How does a small protein hold on to a surface that is part exposed β-strand, part greasy patch and part polar loop? Backbone groups need hydrogen-bond partners, nonpolar side chains need cover, and charged groups give up their water reluctantly. That is the problem posed by our target, a DUF4286 domain-containing protein from the Bacteroidota/Chlorobiota group.

Here is the target: MKIIYNVTVSIDHDVQAEWLTWMKVDHIPAVLATGCFLEAKLSKILAEESGGLAYSIQYLCQDADTLEMYQEKHAPELQNIHHAKYLGKYAAFRTILRVEEVFKK

And here is our starting minibinder, 94 residues long: GPLTIEEVEERMEEVIERMREVLEEYGVTDARISIAESYSEENGRVVKYSAVIDFVPPEGMSAEEYARMQERLLALLQRLLALMLRLQELLRRR

A model of the two together, with the target as the first chain:
């Protein structure tokens, strides 16, 4: 079954524009370049704000074994790059969802 | 009155505990909450904070339950970031 790896980031307003550009141009492409994900969706979360702007990045993975390999072999480096660049400017939650069913019109 | 460093730290701990309570309420048993702290080498005195919450929703959670949990966690996450930014500002002025 396919897996969604979701990362939700609250990012400081002062760096949001720079962070968003870096996410689009550098970070998300680097995650995809690992070959572990089929696609990524970056969404702005439309919600009341406190502390920062919020975004969701949903990475679609073929199966749980591939995600486990990503978490073991690639995630530490990629997460450390984001962390080193934005320490003090973000808070995040990361969750794993199993795709149970896809409904199409 | 203006909040002290200690009062901001206390409120941060309260928000983190509230996050644990929300996760537990929705049946998440294995969440990891990580708080990273660092001093800037450039000025030697600034403590920087970031927080990451890793979790897996339990099987059988309805889409409505998941959306509600996410909404509550996002609100708490944004409050936590606001407090972390405030603390960093107070520590910088000290």
């Amino acid at each position: 079954m396919k897996i969604i790896y979701n990362v939700t980031v609250s990012i400081d307003h002062d760096v949001q524009a720079e962070w968003l550009t870096w996410m689009k141009v550098d970070h998300i492409p680097a995650v995809l370049a690992t070959g572990c994900f089929l696609e990524a969706k970056l969404s702005k979360i439309l919600a009341e704000e406190s502390g920062g702007l919020a975004y969701s990045i949903q990475y679609l993975c073929q199966d749980a074994d591939t995600l486990e390999m990503y978490q073991e072999k690639h995630a530490p480096e990629l997460q450390n790059i984001h962390h080193a660049k934005y320490l003090g400017k973000y808070a995040a939650f990361r969750t794993i969802l199993r795709v149970e069913e896809v409904f199409k019109k | 009155g203006p909040l002290t460093i200690e009062e901001v730290e206390e409120r941060m701990e309260e928000v983190i505990e509230r996050m644990r309570e929300v996760l537990e309420e929705y049946g998440v048993t294995d969440a990891r909450i990580s708080i990273a702290e660092s001093y800037s080498e450039e000025n030697g005195r600034v403590v920087k904070y970031s927080a990451v919450i890793d979790f897996v929703p339990p099987e059988g959670m309805s889409a409505e339950e998941y959306a509600r949990m996410q909404e509550r966690l996002l609100a708490l996450l944004q409050r936590l970031l606001a407090l972390m930014l405030r603390l960093q500002e107070l520590l910088r002025r000290r």

Every structure and binding outcome here is a prediction, untested by experiment.

At the start, the binder's second strand pairs with the target's backbone at A92 and R94, while its second helix lies across the neighboring sheet and loops. A script chooses substitutions, and we compare each candidate with the working design, the best one so far.

## Candidate 1: L77K and Q88L

We begin on that helix, where L77 rests against target S10, A91, A92 and F93, and Q88 hydrogen-bonds to the backbone of target G88. Predicted binding is greatly reduced. No reliable placement of the binder emerges, so we cannot read new contacts. Burying lysine's charge in leucine's place is a plausible cost, though either substitution could be responsible.

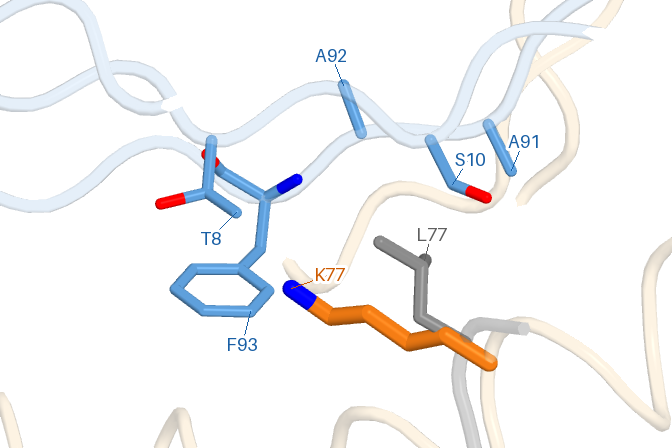
L77K overlaid on the earlier pose, with the old side chain gray, the new one orange, and target T8, S10, A91, A92 and F93 blue. Each close-up shows one of several predicted models, with close polar atoms joined by dashes; the discussion ignores those that don't recur across predictions.

## Candidate 2: V52D

On the pairing strand, V52 leans against target Y90 and R94. This candidate scores below the working design. Aspartate does find partners, a hydrogen bond to Y90 and a salt bridge with R94. These probably fail to repay the cost of shedding water and losing valine, a compact nonpolar residue well suited to strands.

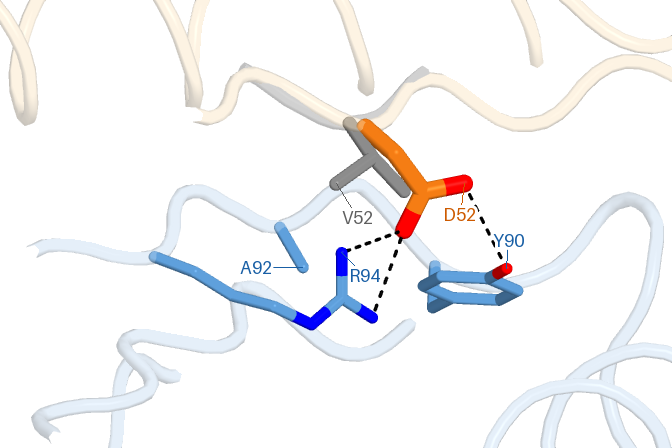
V52D beside target Y90, A92 and R94.

## Candidate 3: Y49F and E64A

Binder Y49 pairs through its backbone with target G88, while E64 has no lasting target contact. Predicted binding is essentially unchanged, and we keep the working design. Phenylalanine preserves the backbone bond, which suggests that the tyrosine hydroxyl contributes little.

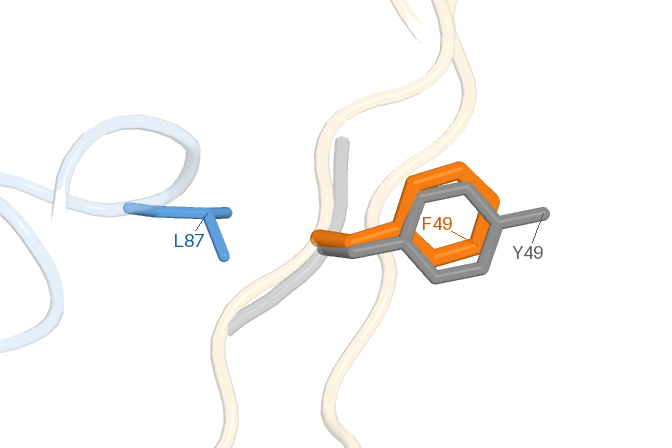
Y49F near target L87.

## Candidate 4: A51W, Q78N and L81Y

Binder A51 pairs with target A92. Q78 touches target S50 and bonds to the backbone of G52, while L81 nestles among target S10, I11, G51 and Y90. The combination is predicted to be very harmful. W51 adds contact with target A91, and N78 bonds to target S10 and E49, but Y81 now lies against target K89. The larger rings may not fit the original arrangement.

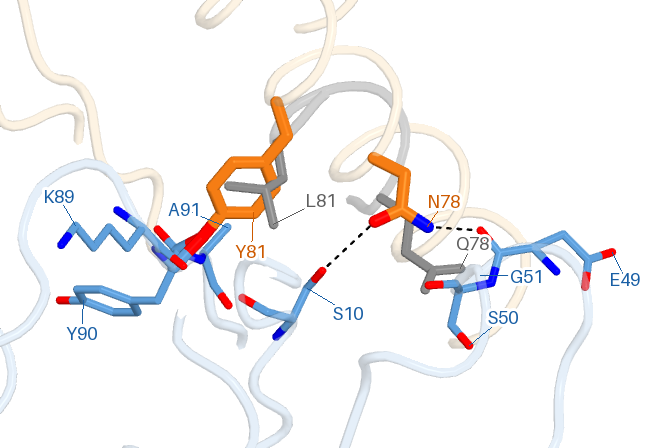
L81Y and Q78N with target S10, E49, G51, K89 and Y90.

## Candidate 5: D30G and L81H

D30 sits in a binder loop with no steady target partner, and L81 occupies the niche we just met. Predicted binding is improved, and both substitutions enter the working design. Histidine keeps leucine's neighbors, adds target A91, and hydrogen-bonds to both the side chain and backbone of target S10. A ring that fills space while satisfying polar groups is the likely explanation, although D30G is not tested separately.

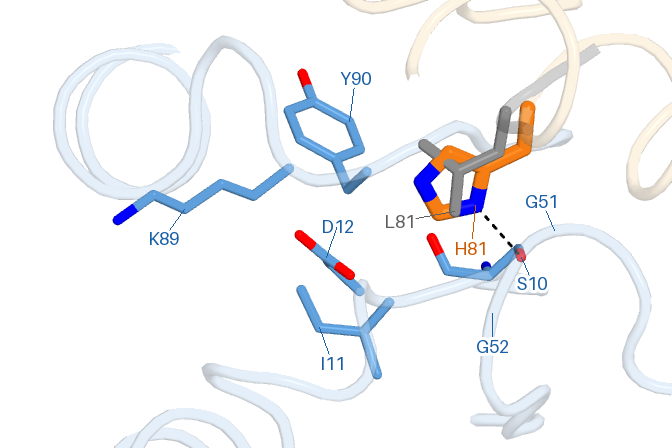
L81H among target S10, I11, D12, G51 and Y90.

## Candidate 6: A36S, V52T and A82S

Binder A36 grazes target H83 and L87, V52 contacts target Y90 and R94, and A82 brushes target S50 and G51. With these hydroxyls added, predicted binding is reduced. S36 and T52 keep the same neighbors, but S82 loses contact, and binder Q78 gives up bonds to target S10 and E48. A loosened grip by the helix may be the cause.

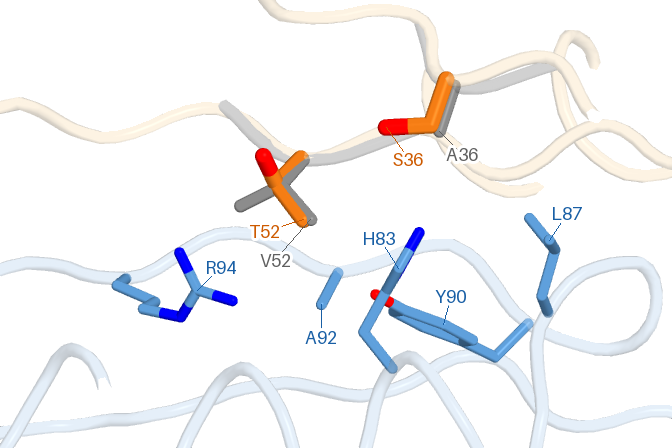
V52T and A36S with target H83, L87, Y90 and R94.

## Candidate 7: A51F and L74E

Binder A51 pairs with target A92, and L74 lightly contacts target T8, I45, A47, A54 and F93. The candidate scores far below the working design. F51 keeps the backbone bond, while E74 presses against target I45 and F93. A carboxylate is probably costly in such oily company, and the bulk of F51 may add to the penalty.

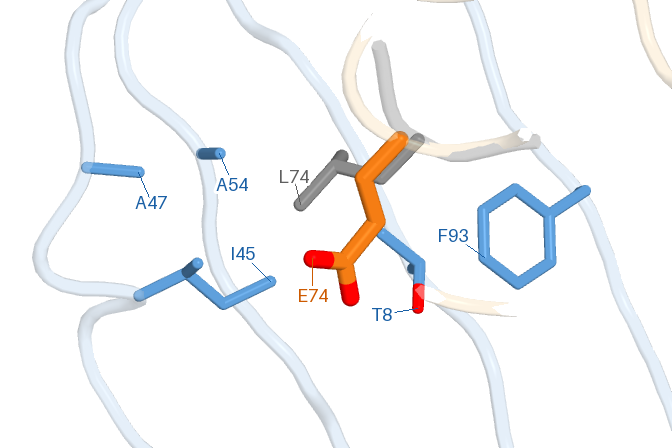
L74E among target T8, I45, A47, A54 and F93.

## Candidate 8: R79E, A82R and Q88N

Binder R79 and A82 skim the target loop around S50, and Q88 bonds to the backbone of target G88. Predicted binding is sharply reduced. E79 has no stable partner, R82 only grazes target G51, and N88 loses the hydrogen bond. Asparagine may simply be too short, though the two charge changes cloud that reading.

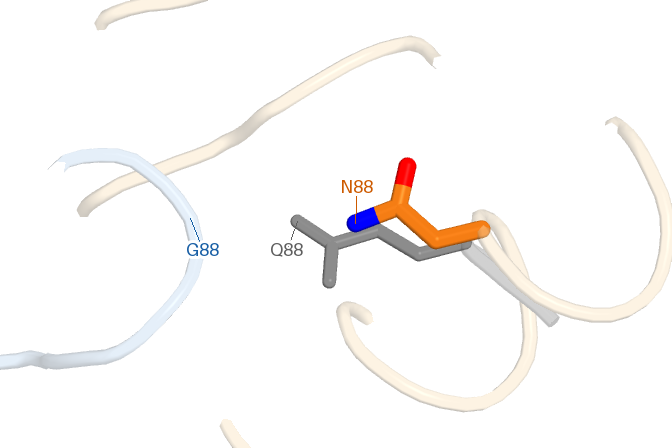
Q88N beside target G88.

## Candidate 9: V52Y, I53W and R79T

Binder V52 contacts target Y90 and R94, and R79 brushes target S50. I53 pairs with the backbone of target A92 and R94 while resting on F93. Together these substitutions are predicted to be very harmful. Y52 still touches R94, W53 still touches F93, and T79 remains peripheral, but the backbone bonds at position 53 disappear. Bulky rings probably pry the strands apart.

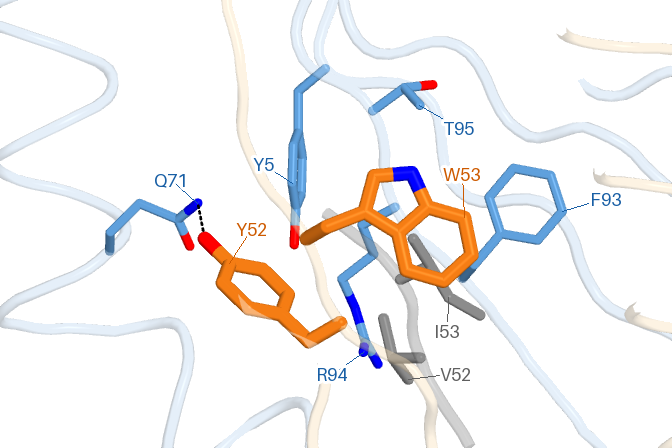
I53W and V52Y, with the old binder overlaid on the new pose, near target F93, R94 and T95.

## Candidate 10: F55M and Q88M

Binder F55 covers target F93 and T95 and makes backbone hydrogen bonds to R94 and T95, while Q88 bonds to target G88. This pair scores far below the working design. M55 retains only its packing against T95, and M88 touches G88 without bonding. Anchors at both ends of the interface seem to weaken, and we cannot say which matters more.

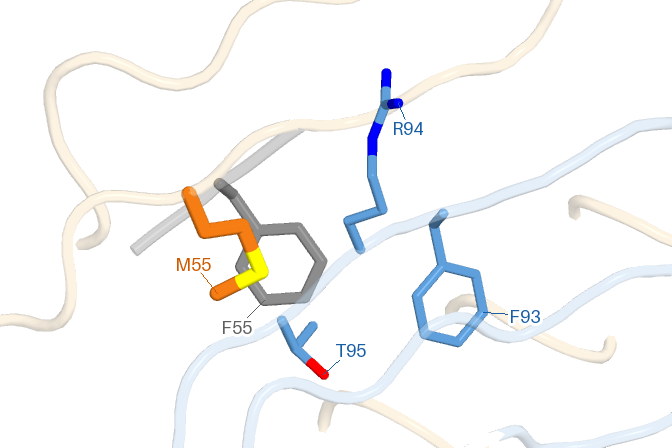
F55M beside target F93, R94 and T95.

## Candidate 11: S38G

On the binder's first strand, S38 sits against target L87. Removing its side chain is predicted to be helpful, so G38 joins the working design. Glycine hardly reaches L87, and binder Y49 loses its backbone bond to target G88. The contacts do not explain this gain.

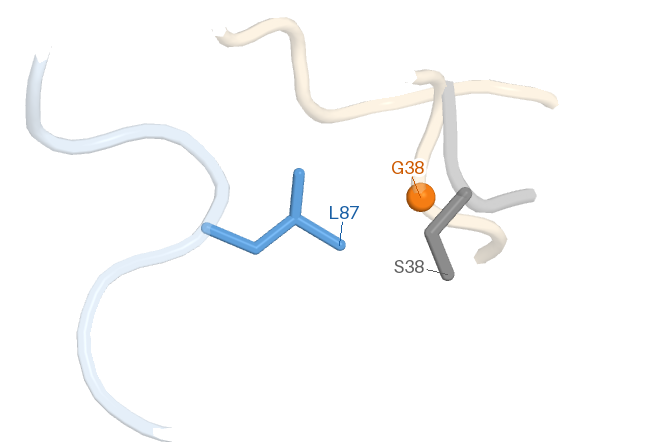
S38G beside target L87.

## Candidate 12: P57A and L85K

Binder P57, in a loop, grazes target T95 and I96, and L85 rests on target D12. Predicted binding is about unchanged, and neither substitution is kept. Alanine, with the backbone NH that proline lacks, pairs with I96. Lysine forms a salt bridge with D12 and bonds to the backbone of target G51. Added flexibility and a lost bond from binder F55 to target T95 may offset these gains.

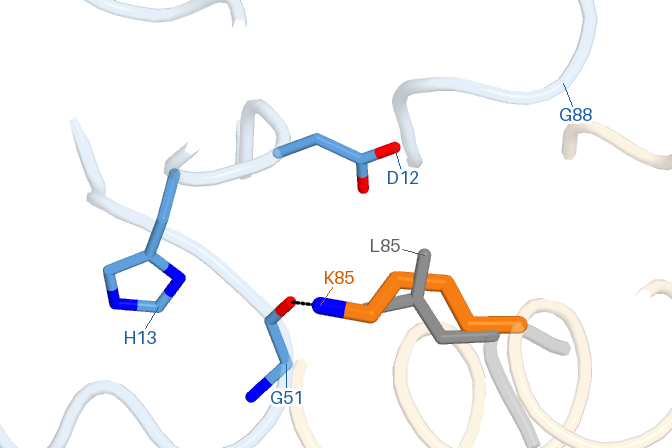
L85K with target D12, H13, G51 and G88.

## Candidate 13: G1N and R32E

Binder G1 has no steady target contact, while R32 sits near the like charge of target R94. The substitutions are predicted to be harmless but bring no clear gain, so the working design stands. Neither new residue engages the target, and the repulsion that is removed was presumably minor.

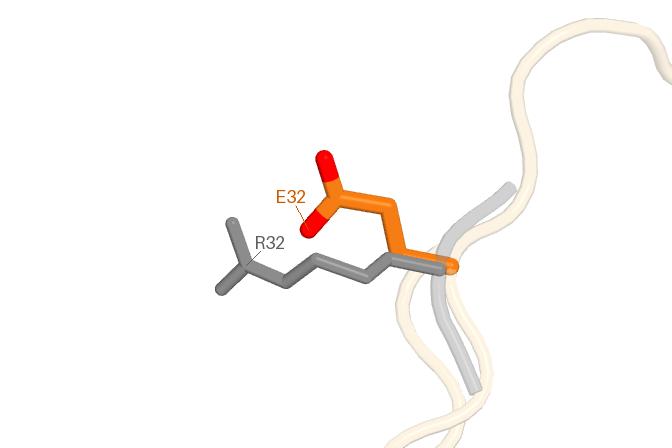
R32E, with no target residue close enough to draw.

## Candidate 14: H81A

Binder H81 now hydrogen-bonds to target S10 and D12 and fits against I11, G51, Y90 and A91. Predicted binding is greatly reduced. Alanine manages only a faint contact with A91. Because this substitution comes alone, it is direct evidence that the histidine matters in the model, probably for both its volume and its polar bonds.

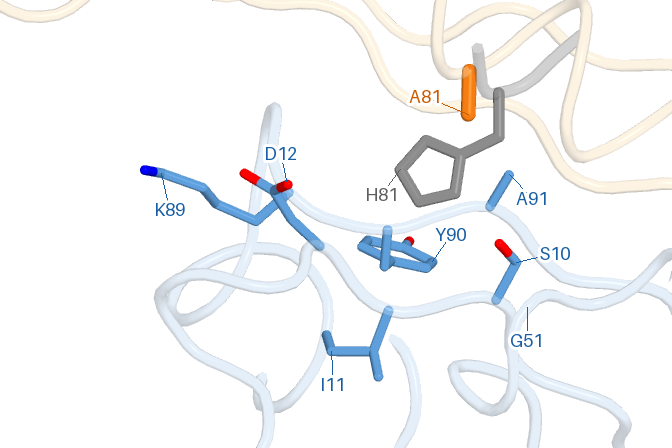
H81A among target S10, I11, D12, G51, Y90 and A91.

## Candidate 15: A51F, V52D and H81K

Binder A51 pairs with target A92, V52 touches target Y90 and R94, and H81 fills its niche. The result scores far below the working design. F51 stays paired and D52 forms a salt bridge with R94. K81 bonds to target S10 and I11 but loses the ring's wider packing. A flexible chain seems a poor replacement for histidine, though V52D already carried a penalty alone.

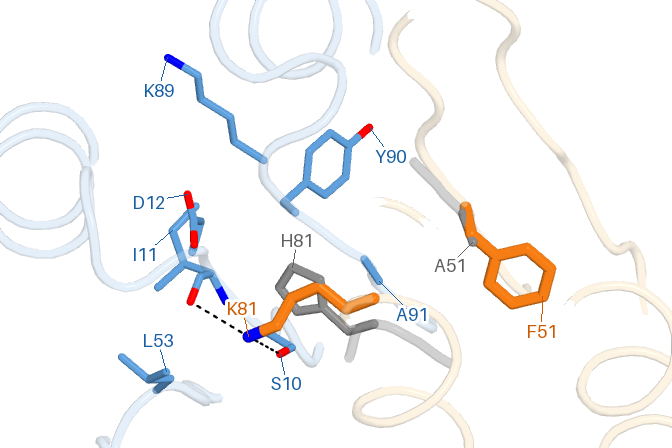
H81K and A51F with target S10, I11, D12, Y90 and A91.

## Candidate 16: Y49F, Q70E and L85K

Binder Y49 now only skims target residues L87 through Y90, Q70 lies against target F93, and L85 rests on target D12. This candidate scores above the working design and replaces it. F49 and E70 keep their predecessors' contacts, while K85 trades packing on D12 for a bond to the backbone of target G51. That bond may help, but Y49F and L85K each appeared earlier in combinations that made no clear difference, and Q70E is never tested alone. The credit belongs to the set.

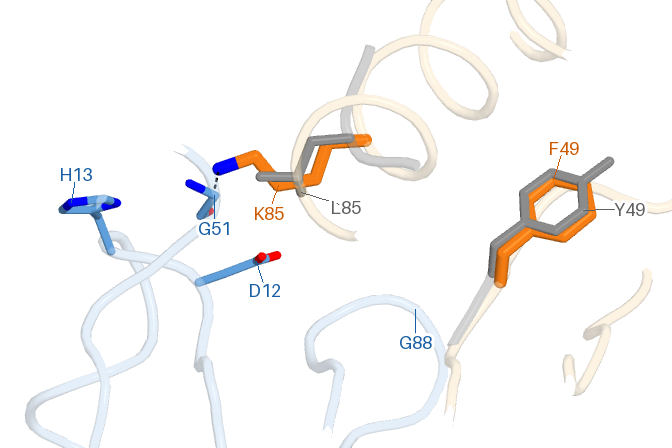
L85K and Y49F with target D12, H13, G51 and G88.

## Candidate 17: A51S and K85I

Binder A51 pairs with target A92, and K85 bonds to target G51. Predicted binding is strongly reduced. Serine preserves the strand pairing, but isoleucine cannot supply lysine's hydrogen bond and merely brushes target D12 and G51. Its branched shape also suits helices poorly, and the new hydroxyl at position 51 may carry its own cost.

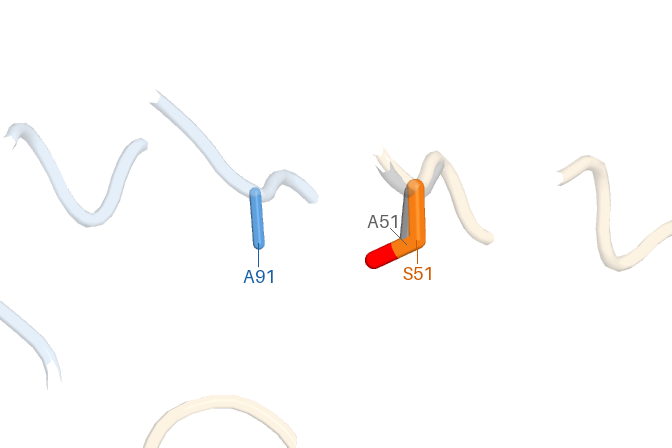
A51S beside target A91.

## Candidate 18: F49I, D54N and F55V

Binder F49 skims the target around G88, D54 forms a salt bridge with target R94, and F55 covers target F93 and T95 while pairing with R94. These substitutions are predicted to be very harmful. I49 now grazes target A91 and A92, while N54 and V55 only brush target I96. With the charge and the rings gone, the strand appears to slip out of place.

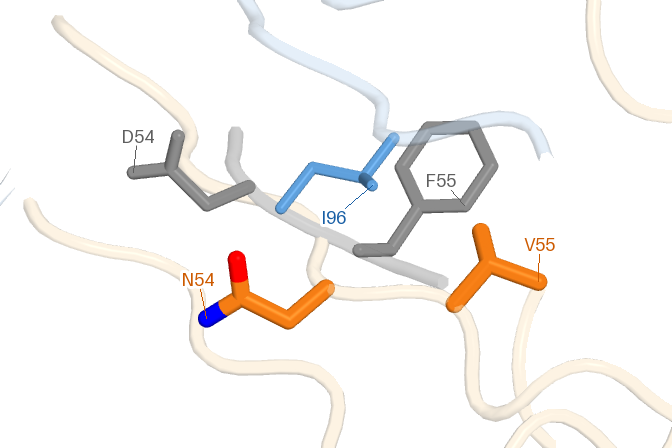
F55V and D54N near target I96, with the old binder overlaid on the new pose.

## What the predictions favor

The best design overall is candidate 16, which carries D30G, S38G, Y49F, Q70E, L81H and L85K. It scores far above the start, and its interface is predicted with confidence.

Here is its sequence: GPLTIEEVEERMEEVIERMREVLEEYGVTGARISIAEGYSEENGRVVKFSAVIDFVPPEGMSAEEYARMEERLLALLQRLHALMKRLQELLRRR

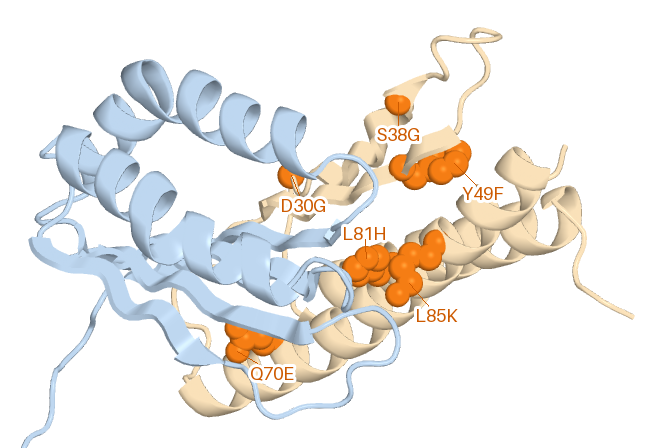
The final complex, with the target pale blue, the binder pale orange, and side chains that differ from the start as orange spheres.

So what does this target want? First, the predictions favor an intact strand pairing, with binder A51, I53 and F55 bonded to the backbone of target A92 and R94. The preferred side chains are small at binder position 51, compact and nonpolar at 52 and 53, and aromatic at 55, with the last two covering target F93. Acidic D54 and E59 on the binder meet target R94 and R98.

Second, they favor a helix whose chemistry follows the surface beneath it. Binder L74 and L77 stay nonpolar over the sheet, while Q78, K85 and Q88 offer long polar side chains to the backbone of the target's loops. Histidine at binder position 81 has the clearest support, packing into its niche while bonding to target S10 and D12. Glycine is also favored at binder position 38, for reasons we cannot see.

Many of the warnings come from combined substitutions, so they are less certain. Still, the predictions favor keeping charge off the nonpolar patch, keeping large rings out of binder positions 51 to 53, and leaving the anchors at 55, 81 and 88 intact. A new salt bridge is not enough to justify giving up a side chain that already fits.